# Reading an antibody interface on a CHHC U11-48K-type domain

The surface covered by this antibody ran across several short strands, over a loop and onto a helix, mixing acidic and basic side chains with hydrophobic patches. It belonged to a CHHC U11-48K-type domain-containing protein from Spirurina.

Target sequence: MTEELQCLLDQYPVFEYNERQKLRCTLTGHEIPSCFDQLDHYVKTSKFLRAWKIHQIMKEYGEYFDDIGPHEFGCKITRKVIAKDPDDLLRHINGKKFKKDLEKGLFVSMTLNK

Starting antibody Fv: VH: QVQLQESGPGLVKPSETLSLTCTVSGFSISKNAVHWVRQAPGKGLEWLGVINGMESTDYNTPFTSRLTISVDTSKNQFSLKLSSVTAADTAVYYCARYHFMALDHWGQGTLVTVSS VL: EIVLTQSPDFQSVTPKEKVTITCRASQSVSKYLHWYQQKPDQSPKLLIKHASTLESGIPSRFSGSGSGTDFTLTINSLEAEDAATYYCQQGQSDPSTFGQGTKLEIK

This is the structural model for those sequences.
């Protein structure tokens, strides 16, 4: 394992070694050789970057969504179906209804727990 | 185990307020929506409204002026109040959990009769 | 609002036969149509969600299909215990709406 490879793995902590010493992306299921050039190429693909961005969004907002299929989330608070796409998720999360519903819950909590 | 149970008076006089509770267990009320649905005798299902886990409500249009849905988290209870009732409000009232976009668990229902 | 129209309103069926119930939406609900069974004096019970996903604990003789505006519930070898009223439901567009119901009886 090179220092360059380890640095990249630390930047994208969503890879696991398999028994054949290949890397598997936990977000996409894709397997790649455990070398810097192959991993560096893979993390620049549109497929990976899309999955990575969804992963980052869901780290913050995942509790408000149900995973209802390979292509969609269901929002628990707005009852809307949202495509598993970063732009659709961000548009929904920044939307008026989602913000209003979330703000109401946070306001009630702050009032009760001063 | 998910459970919902409706309760309230079985008889309400015309022009008064119908008041029901739905006591829940087996799921987090702070993260789950509850819907209210009613069924007049011999009729189909009619959606009344919903309260989500952030206490935001949406009501069916005919009921917006008369219906209030609320939650008391300390008692694990959802409440429904319907004002100015008439005989047309006689129905079995259900509460149901909203999960993965569907109503997956229902209470057993409570009959409310509006009669003088 | 989205109107859901079921067919037939009523059907008398012999045990072991295949039963088909349809639900037509006045506008697209994608795949987010759900089917419920209600036996006499009982609350509704979720059978199928998202047009075709069988709910846990529901017998495999029940199946669903469709997308958009046209949906079908199928019972592939009717049993006596399936005598009930069946409702389709959408929650994608407020207000949430139900079909008028289909009553199945056993001959």
């Amino acid at each position: 394992m090179t220092e360059e490879l380890q640095c990249l793995l630390d930047q994208y902590p969503v890879f696991e070694y398999n028994e054949r010493q290949k890397l598997r992306c936990t977000l996409t299921g894709h397997e790649i050789p455990s070398c810097f050039d192959q991993l560096d190429h893979y993390v620049k693909t549109s497929k990976f970057l899309r999955a990575w961005k969804i992963h980052q969004i869901m780290k913050e907002y995942g509790e408000y969504f149900d995973d209802i299929g390979p292509h969609e989330f269901g929002c628990k608070i707005t009852r809307k179906v949202i495509a598993k796409d970063p732009d659709d998720l961000l548009r929904h999360i920044n939307g008026k209804k989602f913000k209003k519903d979330l703000e109401k819950g946070l306001f009630v909590s702050m009032t009760l727990n001063k | 185990q998910v459970q919902l149970q409706e309760s309230g008076p079985g008889l309400v006089k015309p022009s008064e307020t119908l008041s029901l509770t739905c006591t829940v267990s087996g799921f987090s009320i702070s993260k789950n929506a509850v819907h209210w649905v009613r069924q007049a005798p011999g009729k189909g299902l009619e959606w009344l409204g919903v309260i989500n886990g952030m206490e935001s409500t949406d009501y069916n249009t005919p009921f917006t002026s008369r219906l209030t849905i609320s939650v008391d988290t300390s008692k694990n209870q959802f409440s429904l109040k319907l004002s100015s009732v008439t005989a047309a409000d006689t129905a079995v009232y259900y509460c149901a959990r909203y999960h993965f976009m569907a109503l997956d668990h229902w209470g057993q229902g409570t009959l409310v009769t509006v009669s003088s | 609002e989205i109107v859901l129209t079921q067919s037939p309103d009523f059907q008398s069926v012999t045990p072991k036969e295949k039963v088909t119930i349809t639900c037509r939406a006045s506008q697209s609900v994608s795949k987010y149509l759900h089917w419920y069974q209600q036996k006499p004096d009982q609350s509704p019970k979720l059978l199928i969600k998202h047009a075709s996903t069988l709910e846990s604990g529901i017998p495999s003789r029940f199946s669903g299909s469709g997308s958009g505006t046209d949906f079908t519930l199928t019972i592939n070898s009717l049993e006596a215990e399936d005598a009930a009223t069946y409702y389709c439901q959408q929650g994608q567009s407020d207000p949430s709406t139900f079909g008028q119901g289909t009553k199945l009886e056993i001959k």

Structures and outcomes alike were computed rather than measured, each effect coming from a comparison of predicted interfaces. Every mutant was built on, and compared with, the best design so far, called the reference.

H: and L: mark the antibody's heavy and light chains, and residues without a prefix belong to the target. Numbering is sequential along each chain.

## 1. H:Met54Gly

H:Met54Gly probably left the antibody binding less tightly, according to the prediction. In the starting design, this CDR-H2 methionine lay against Ile77, Asp101, Leu102 and Gly105, spanning the target's loop and helix. Glycine has no side chain to fill that space, which likely explains the loss, although the mutant could not be placed reliably on the target.

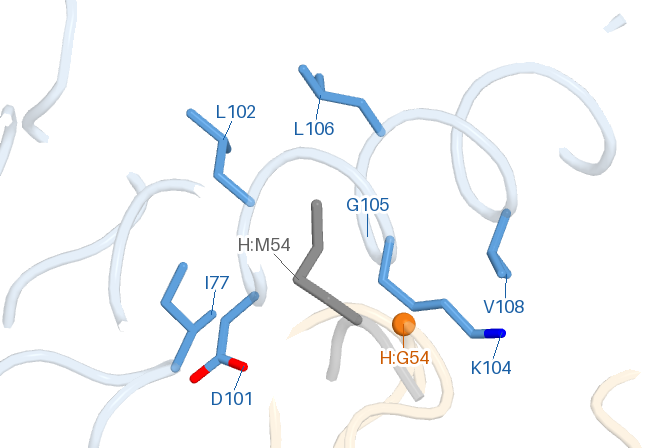
H:Met54Gly beside Ile77, Asp101, Leu102 and Gly105, with the old side chain in gray, the new residue in orange and target residues in blue. These views use one predicted model apiece and draw its polar contacts as dashes; the text goes by what most predictions agree on, which may be fewer bonds.

## 2. L:Tyr32Trp + L:His50Leu

In predicted binding, L:Tyr32Trp + L:His50Leu fell far short of the reference. L:Tyr32 in CDR-L1 had hydrogen-bonded to Glu72 and touched Ile68 and Val81, while L:His50 in CDR-L2 rested on Ile68. No dependable complex emerged. Tryptophan is bulkier and lacks tyrosine's hydroxyl, so it may have fitted poorly, but the leucine could also have been responsible.

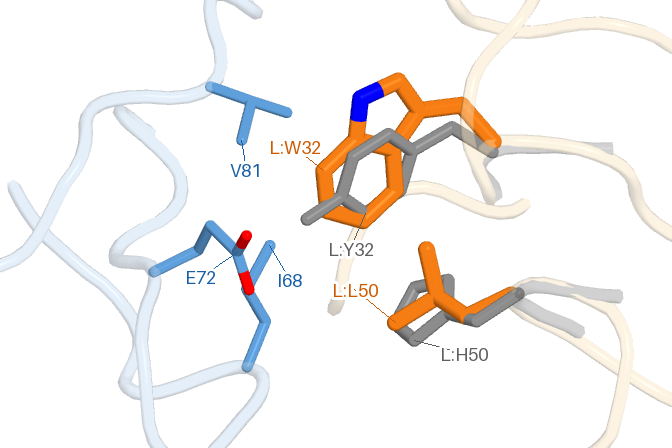
L:Tyr32Trp + L:His50Leu with Ile68, Glu72 and Val81.

## 3. H:Asn52Tyr + H:Asp58Thr

The computed consequence of H:Asn52Tyr + H:Asp58Thr was a large loss in binding. Within CDR-H2, H:Asn52 had hydrogen-bonded to Asp101 and the backbone of Ile77, and H:Asp58 had formed salt bridges with Arg79 and Lys97. Tyrosine was probably too large to reproduce those hydrogen bonds, and threonine carries no charge. The mutant's own contacts remained uncertain.

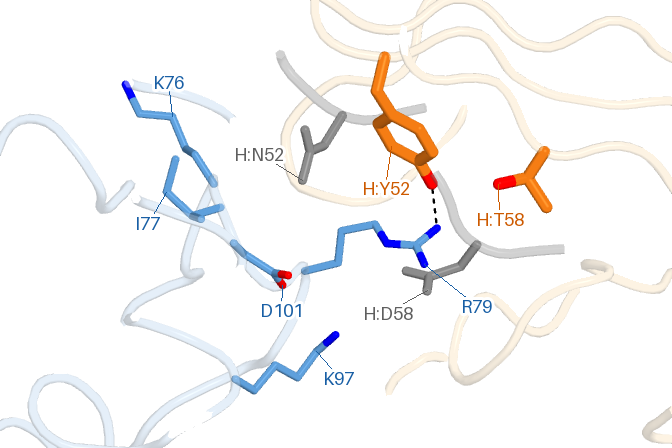
H:Asn52Tyr + H:Asp58Thr near Ile77, Arg79, Lys97 and Asp101.

## 4. H:Lys31Asn + L:Gln92Leu

With H:Lys31Asn + L:Gln92Leu, predicted binding moved sharply downward. H:Lys31 in CDR-H1 had made a salt bridge with Glu63, and L:Gln92 in CDR-L3 had leaned on Val81. The pair removed a charge at one site and a polar amide at the other. Without a trustworthy structure or separate mutants, neither could be singled out.

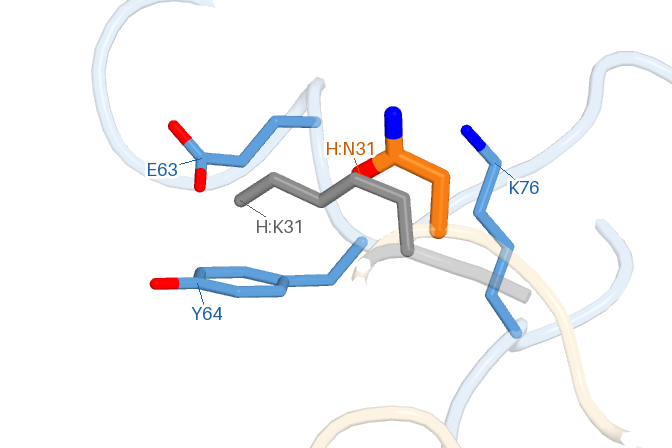
H:Lys31Asn, laid onto the reference pose, near Glu63, Tyr64 and Lys76.

## 5. H:Glu55Gln + L:Lys31Thr

Modelling H:Glu55Gln + L:Lys31Thr gave improved binding, and this mutant became the reference. H:Gln55 in CDR-H2 kept the backbone hydrogen bond that glutamate had made to Lys104. In CDR-L1, L:Lys31 had only grazed Glu72, and threonine made no consistent contact. Both charges were apparently dispensable, but the contacts did not explain the gain.

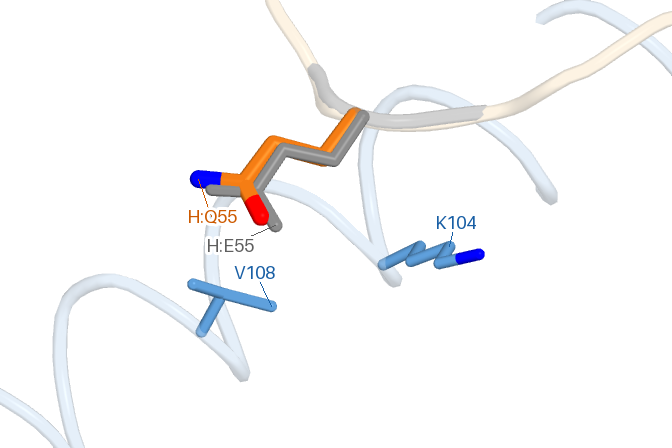
H:Glu55Gln beside Lys104 and Val108.

## 6. H:Met101Tyr + L:His50Ser

Next came H:Met101Tyr + L:His50Ser, which greatly diminished predicted binding. H:Met101 in CDR-H3 had nestled among Ile68, Gly74 and Arg79 on the strands, with L:His50 also covering Ile68. A rigid ring may not fit where flexible methionine did, and serine offers less surface than histidine. The mutant's placement was too uncertain to confirm either idea.

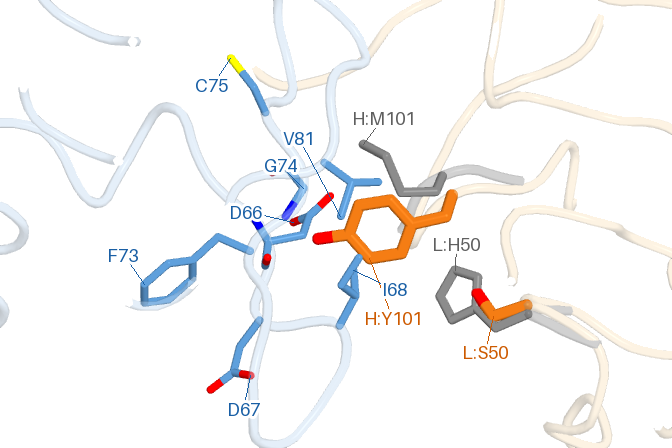
H:Met101Tyr + L:His50Ser, laid onto the reference pose, near Ile68, Gly74 and Val81.

## 7. H:Gln55Gly + H:Met101Gly

H:Gln55Gly + H:Met101Gly was expected to leave the antibody binding much less tightly. Glycine removed the methionine side chain that had met Ile68, Gly74 and Arg79. At H:55 it could in principle keep the backbone bond to Lys104, though it may have loosened the loop. No convincing bound arrangement was found.

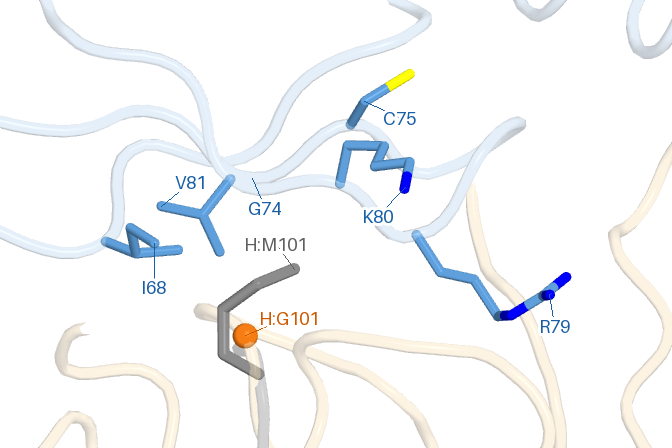
H:Met101Gly among Ile68, Gly74, Arg79 and Val81.

## 8. H:Asn52Ser + H:Phe100Leu

The H:Asn52Ser + H:Phe100Leu mutant badly underperformed the reference in modelled binding. H:Phe100 in CDR-H3 had lain against Asp66 and Asp67, with its backbone hydrogen-bonded to Asp66. Leucine could offer the same backbone, whereas serine at H:52 may have been too short to link Ile77 and Asp101. That remained a guess, since both changed together and the new contacts were unresolved.

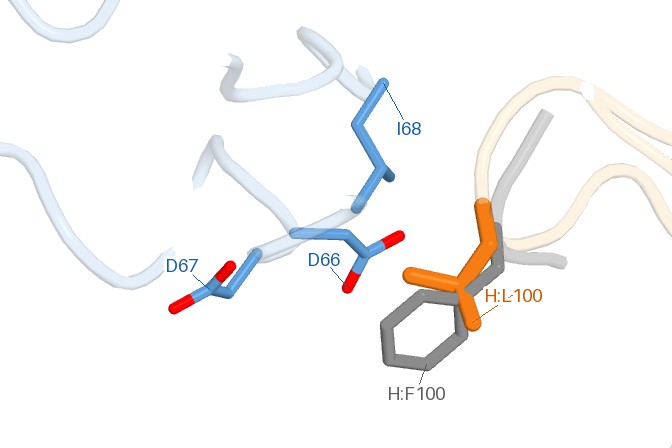
H:Phe100Leu beside Asp66, Asp67 and Ile68.

## 9. H:Asn32Tyr + H:Ser56Asn

For complex formation, H:Asn32Tyr + H:Ser56Asn meant a large predicted loss. H:Asn32 in CDR-H1 had no lasting contact with the target, while H:Ser56 in CDR-H2 had hydrogen-bonded to Asp101. The longer asparagine might have upset that bond, or tyrosine might have disturbed its own loop. There was no reliable structure to decide between them.

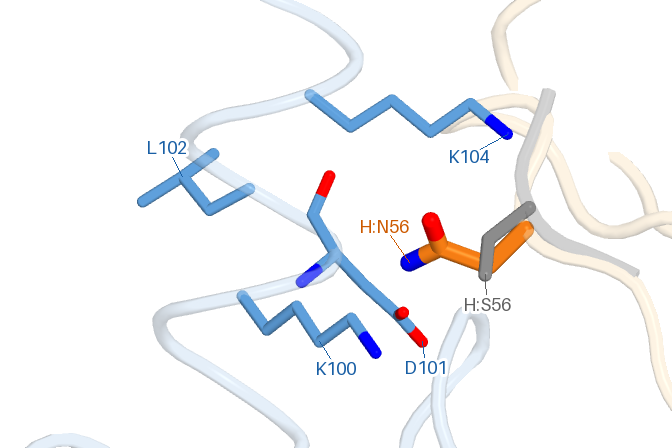
H:Ser56Asn, laid onto the reference pose, near Lys100, Asp101 and Lys104.

## 10. H:Met54Gly + H:Asp104Glu

H:Met54Gly + H:Asp104Glu sent computed binding steeply downward. The methionine that covered Ile77, Asp101, Leu102 and Gly105 was again gone, and the antibody found no clear position. H:Asp104 in CDR-H3 had not steadily engaged the target, so any effect of lengthening it may have been indirect.

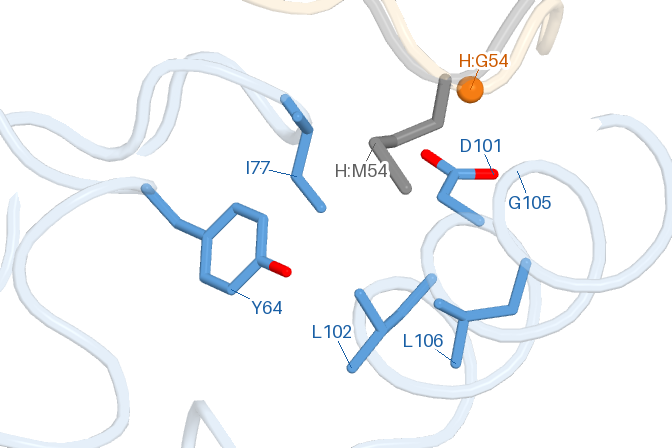
H:Met54Gly, laid onto the reference pose, near Ile77, Asp101, Leu102 and Gly105.

## 11. H:Met54Gly

For H:Met54Gly alone, now on the reference from mutant 5, the prediction was severely impaired binding. Once more the complex was poorly defined without the methionine between loop and helix. This substitution was therefore enough to produce a large loss without H:Asp104Glu, and it had been unfavorable on two different references.

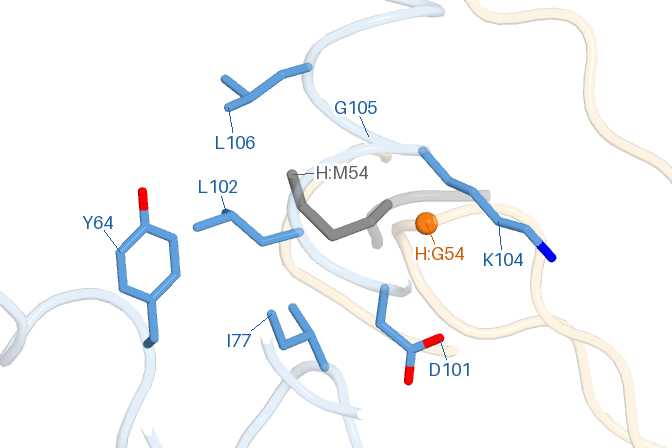
H:Met54Gly with Tyr64, Ile77, Asp101, Leu102 and Gly105.

## 12. L:Asp94Asn

When L:Asp94Asn was examined, modelled binding was greatly diminished. This CDR-L3 aspartate had formed a salt bridge with Arg79. Asparagine has nearly the same size and shape but is neutral, so the result pointed to the negative charge as the important feature, even though the mutant's contacts could not be established.

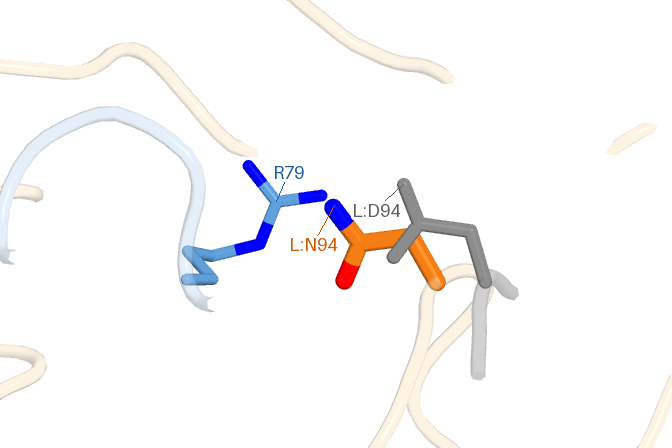
L:Asp94Asn, laid onto the reference pose, beside Arg79.

## 13. H:Lys31Ser + H:Phe100Lys

H:Lys31Ser + H:Phe100Lys was predicted to leave the antibody binding more tightly, and both substitutions were carried forward. By now H:Lys31 only brushed Lys76, as did the serine. H:Lys100 kept the backbone bond to Asp66 and lay against Asp66 and Ile68, while L:Gln92 gained a backbone hydrogen bond to Lys80.

Adding a positive charge near acidic Asp66 may have helped, as may removing one near Lys76. No new salt bridge appeared, however, and neither substitution was tested alone.

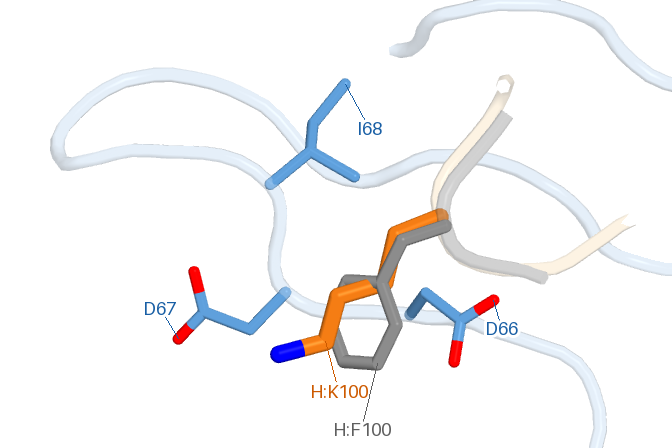
H:Phe100Lys beside Asp66, Asp67 and Ile68.

## 14. H:Tyr98Phe

The H:Tyr98Phe mutant outperformed the reference in predicted binding and replaced it. Both rings at this CDR-H3 position rested against Arg79, and the gain came despite the loss of the backbone bond from L:Gln92 to Lys80. Tyrosine's hydroxyl had made no hydrogen bond to the target, so removing it perhaps spared the cost of burying an unpaired polar group.

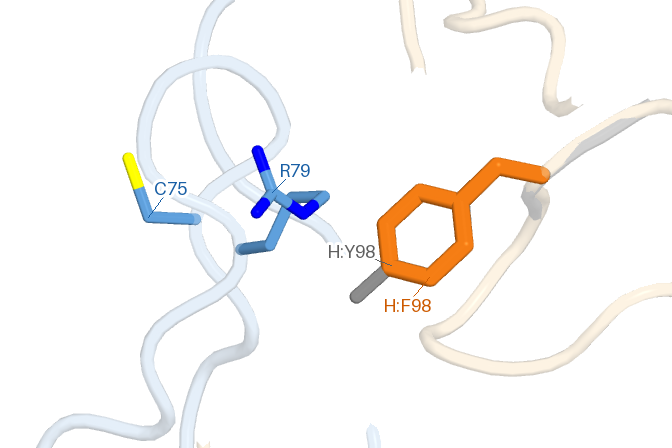
H:Tyr98Phe next to Cys75 and Arg79.

## 15. H:Val50Ile + L:Tyr32Arg

H:Val50Ile + L:Tyr32Arg brought a large loss in computed binding. Locally, little looked amiss: isoleucine in CDR-H2 still touched Arg79, and L:Arg32 stayed against Val81 while replacing the hydrogen bond to Glu72 with a salt bridge. H:Met101 even gained contact with Cys75.

Along the helix, though, H:Asn52 lost its hydrogen bond to Asp101, H:Met54 lost contact with the same residue, and H:Gln55 lost its backbone bond to Lys104. One or both substitutions may have shifted the antibody at the expense of CDR-H2.

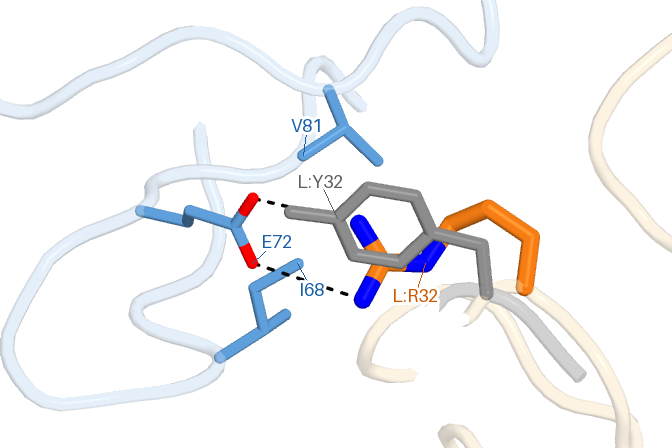
L:Tyr32Arg with Ile68, Glu72 and Val81.

## 16. H:Gln55Val + H:Met101Tyr

Expected binding dropped sharply with H:Gln55Val + H:Met101Tyr. In the reference, H:Gln55 touched Val108 as well as bonding to Lys104, and H:Met101 fitted among Ile68, Gly74, Arg79, Lys80 and Val81. The mutant yielded no credible complex. Tyrosine at H:101 had now featured in two large losses, suggesting a poor fit, although branched valine could also have strained CDR-H2.

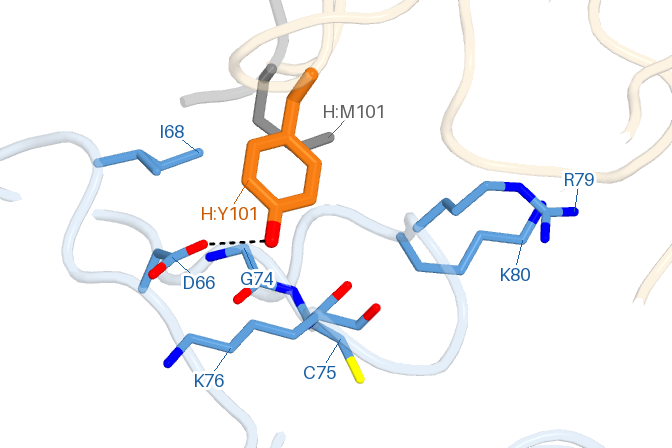
H:Met101Tyr among Ile68, Gly74, Arg79 and Lys80.

## 17. H:Met54Ile + H:Phe98Ser

The model of H:Met54Ile + H:Phe98Ser indicated strongly impaired binding. Isoleucine still met Ile77, Leu102 and Gly105 but not Asp101, and serine gave up the ring's contact with Arg79. The hydrogen bonds from H:Asn52 to Asp101 and from H:Gln55 to Lys104 disappeared, and H:Asp58 came close to the like-charged Asp101. Lost packing and repulsion plausibly both contributed.

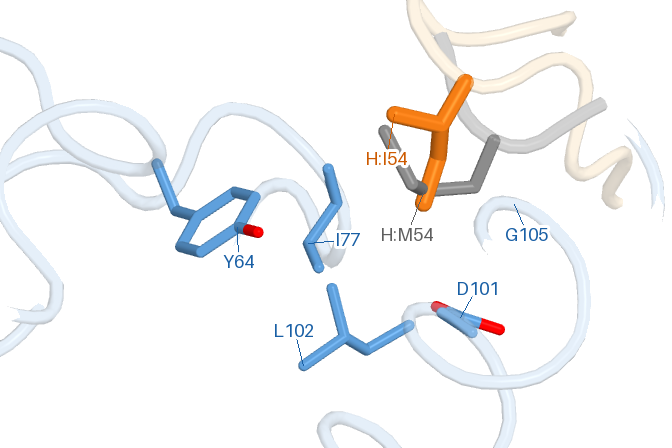
H:Met54Ile beside Ile77, Asp101, Leu102 and Gly105.

## The resulting design

Mutant 14 was the best overall, with predicted binding far better than the start. It carried H:Lys31Ser + H:Glu55Gln + H:Tyr98Phe + H:Phe100Lys + L:Lys31Thr.

Final sequence: VH: QVQLQESGPGLVKPSETLSLTCTVSGFSISSNAVHWVRQAPGKGLEWLGVINGMQSTDYNTPFTSRLTISVDTSKNQFSLKLSSVTAADTAVYYCARFHKMALDHWGQGTLVTVSS VL: EIVLTQSPDFQSVTPKEKVTITCRASQSVSTYLHWYQQKPDQSPKLLIKHASTLESGIPSRFSGSGSGTDFTLTINSLEAEDAATYYCQQGQSDPSTFGQGTKLEIK

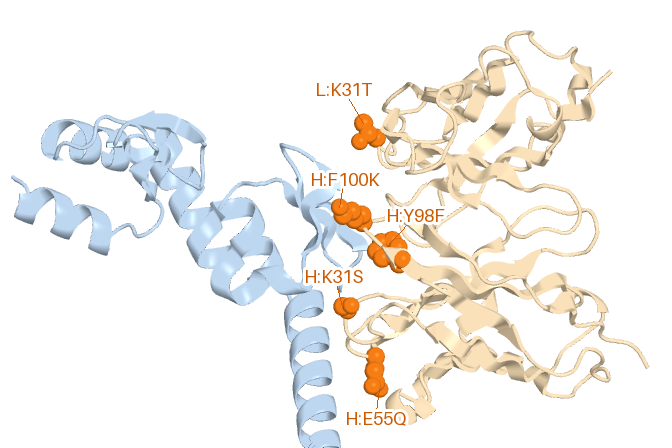
The whole final complex, with the target in pale blue, the antibody in pale orange and side chains that differ from the start as orange spheres.

## What this target wants from a binder

The predictions favored surrounding Arg79 with both charge and nonpolar surface: acids at L:94 and H:58, phenylalanine at H:98 and valine at H:50. They also favored long, flexible hydrophobic side chains, with H:Met54 between Ile77 and the helix and H:Met101 on the strands. Single substitutions supported the choices at H:54, H:98 and L:94, while the rest relied on contacts and paired changes.

Around that core, the favored design placed small polar side chains, H:Asn52 and H:Ser56, against Asp101. L:Tyr32 met Glu72 and Val81, and L:His50 covered Ile68. H:55 and H:100 hydrogen-bonded through the backbone and had room for change, accepting glutamine and lysine respectively.

The predictions argued against stripping the side chain from H:54 or neutralizing L:94. Less directly, they disfavored glycine or tyrosine at H:101, resizing H:52 or H:56, and losing the ring at H:98. They also warned against accepting a new salt bridge when the hydrogen bonds between CDR-H2 and the helix were lost along the way.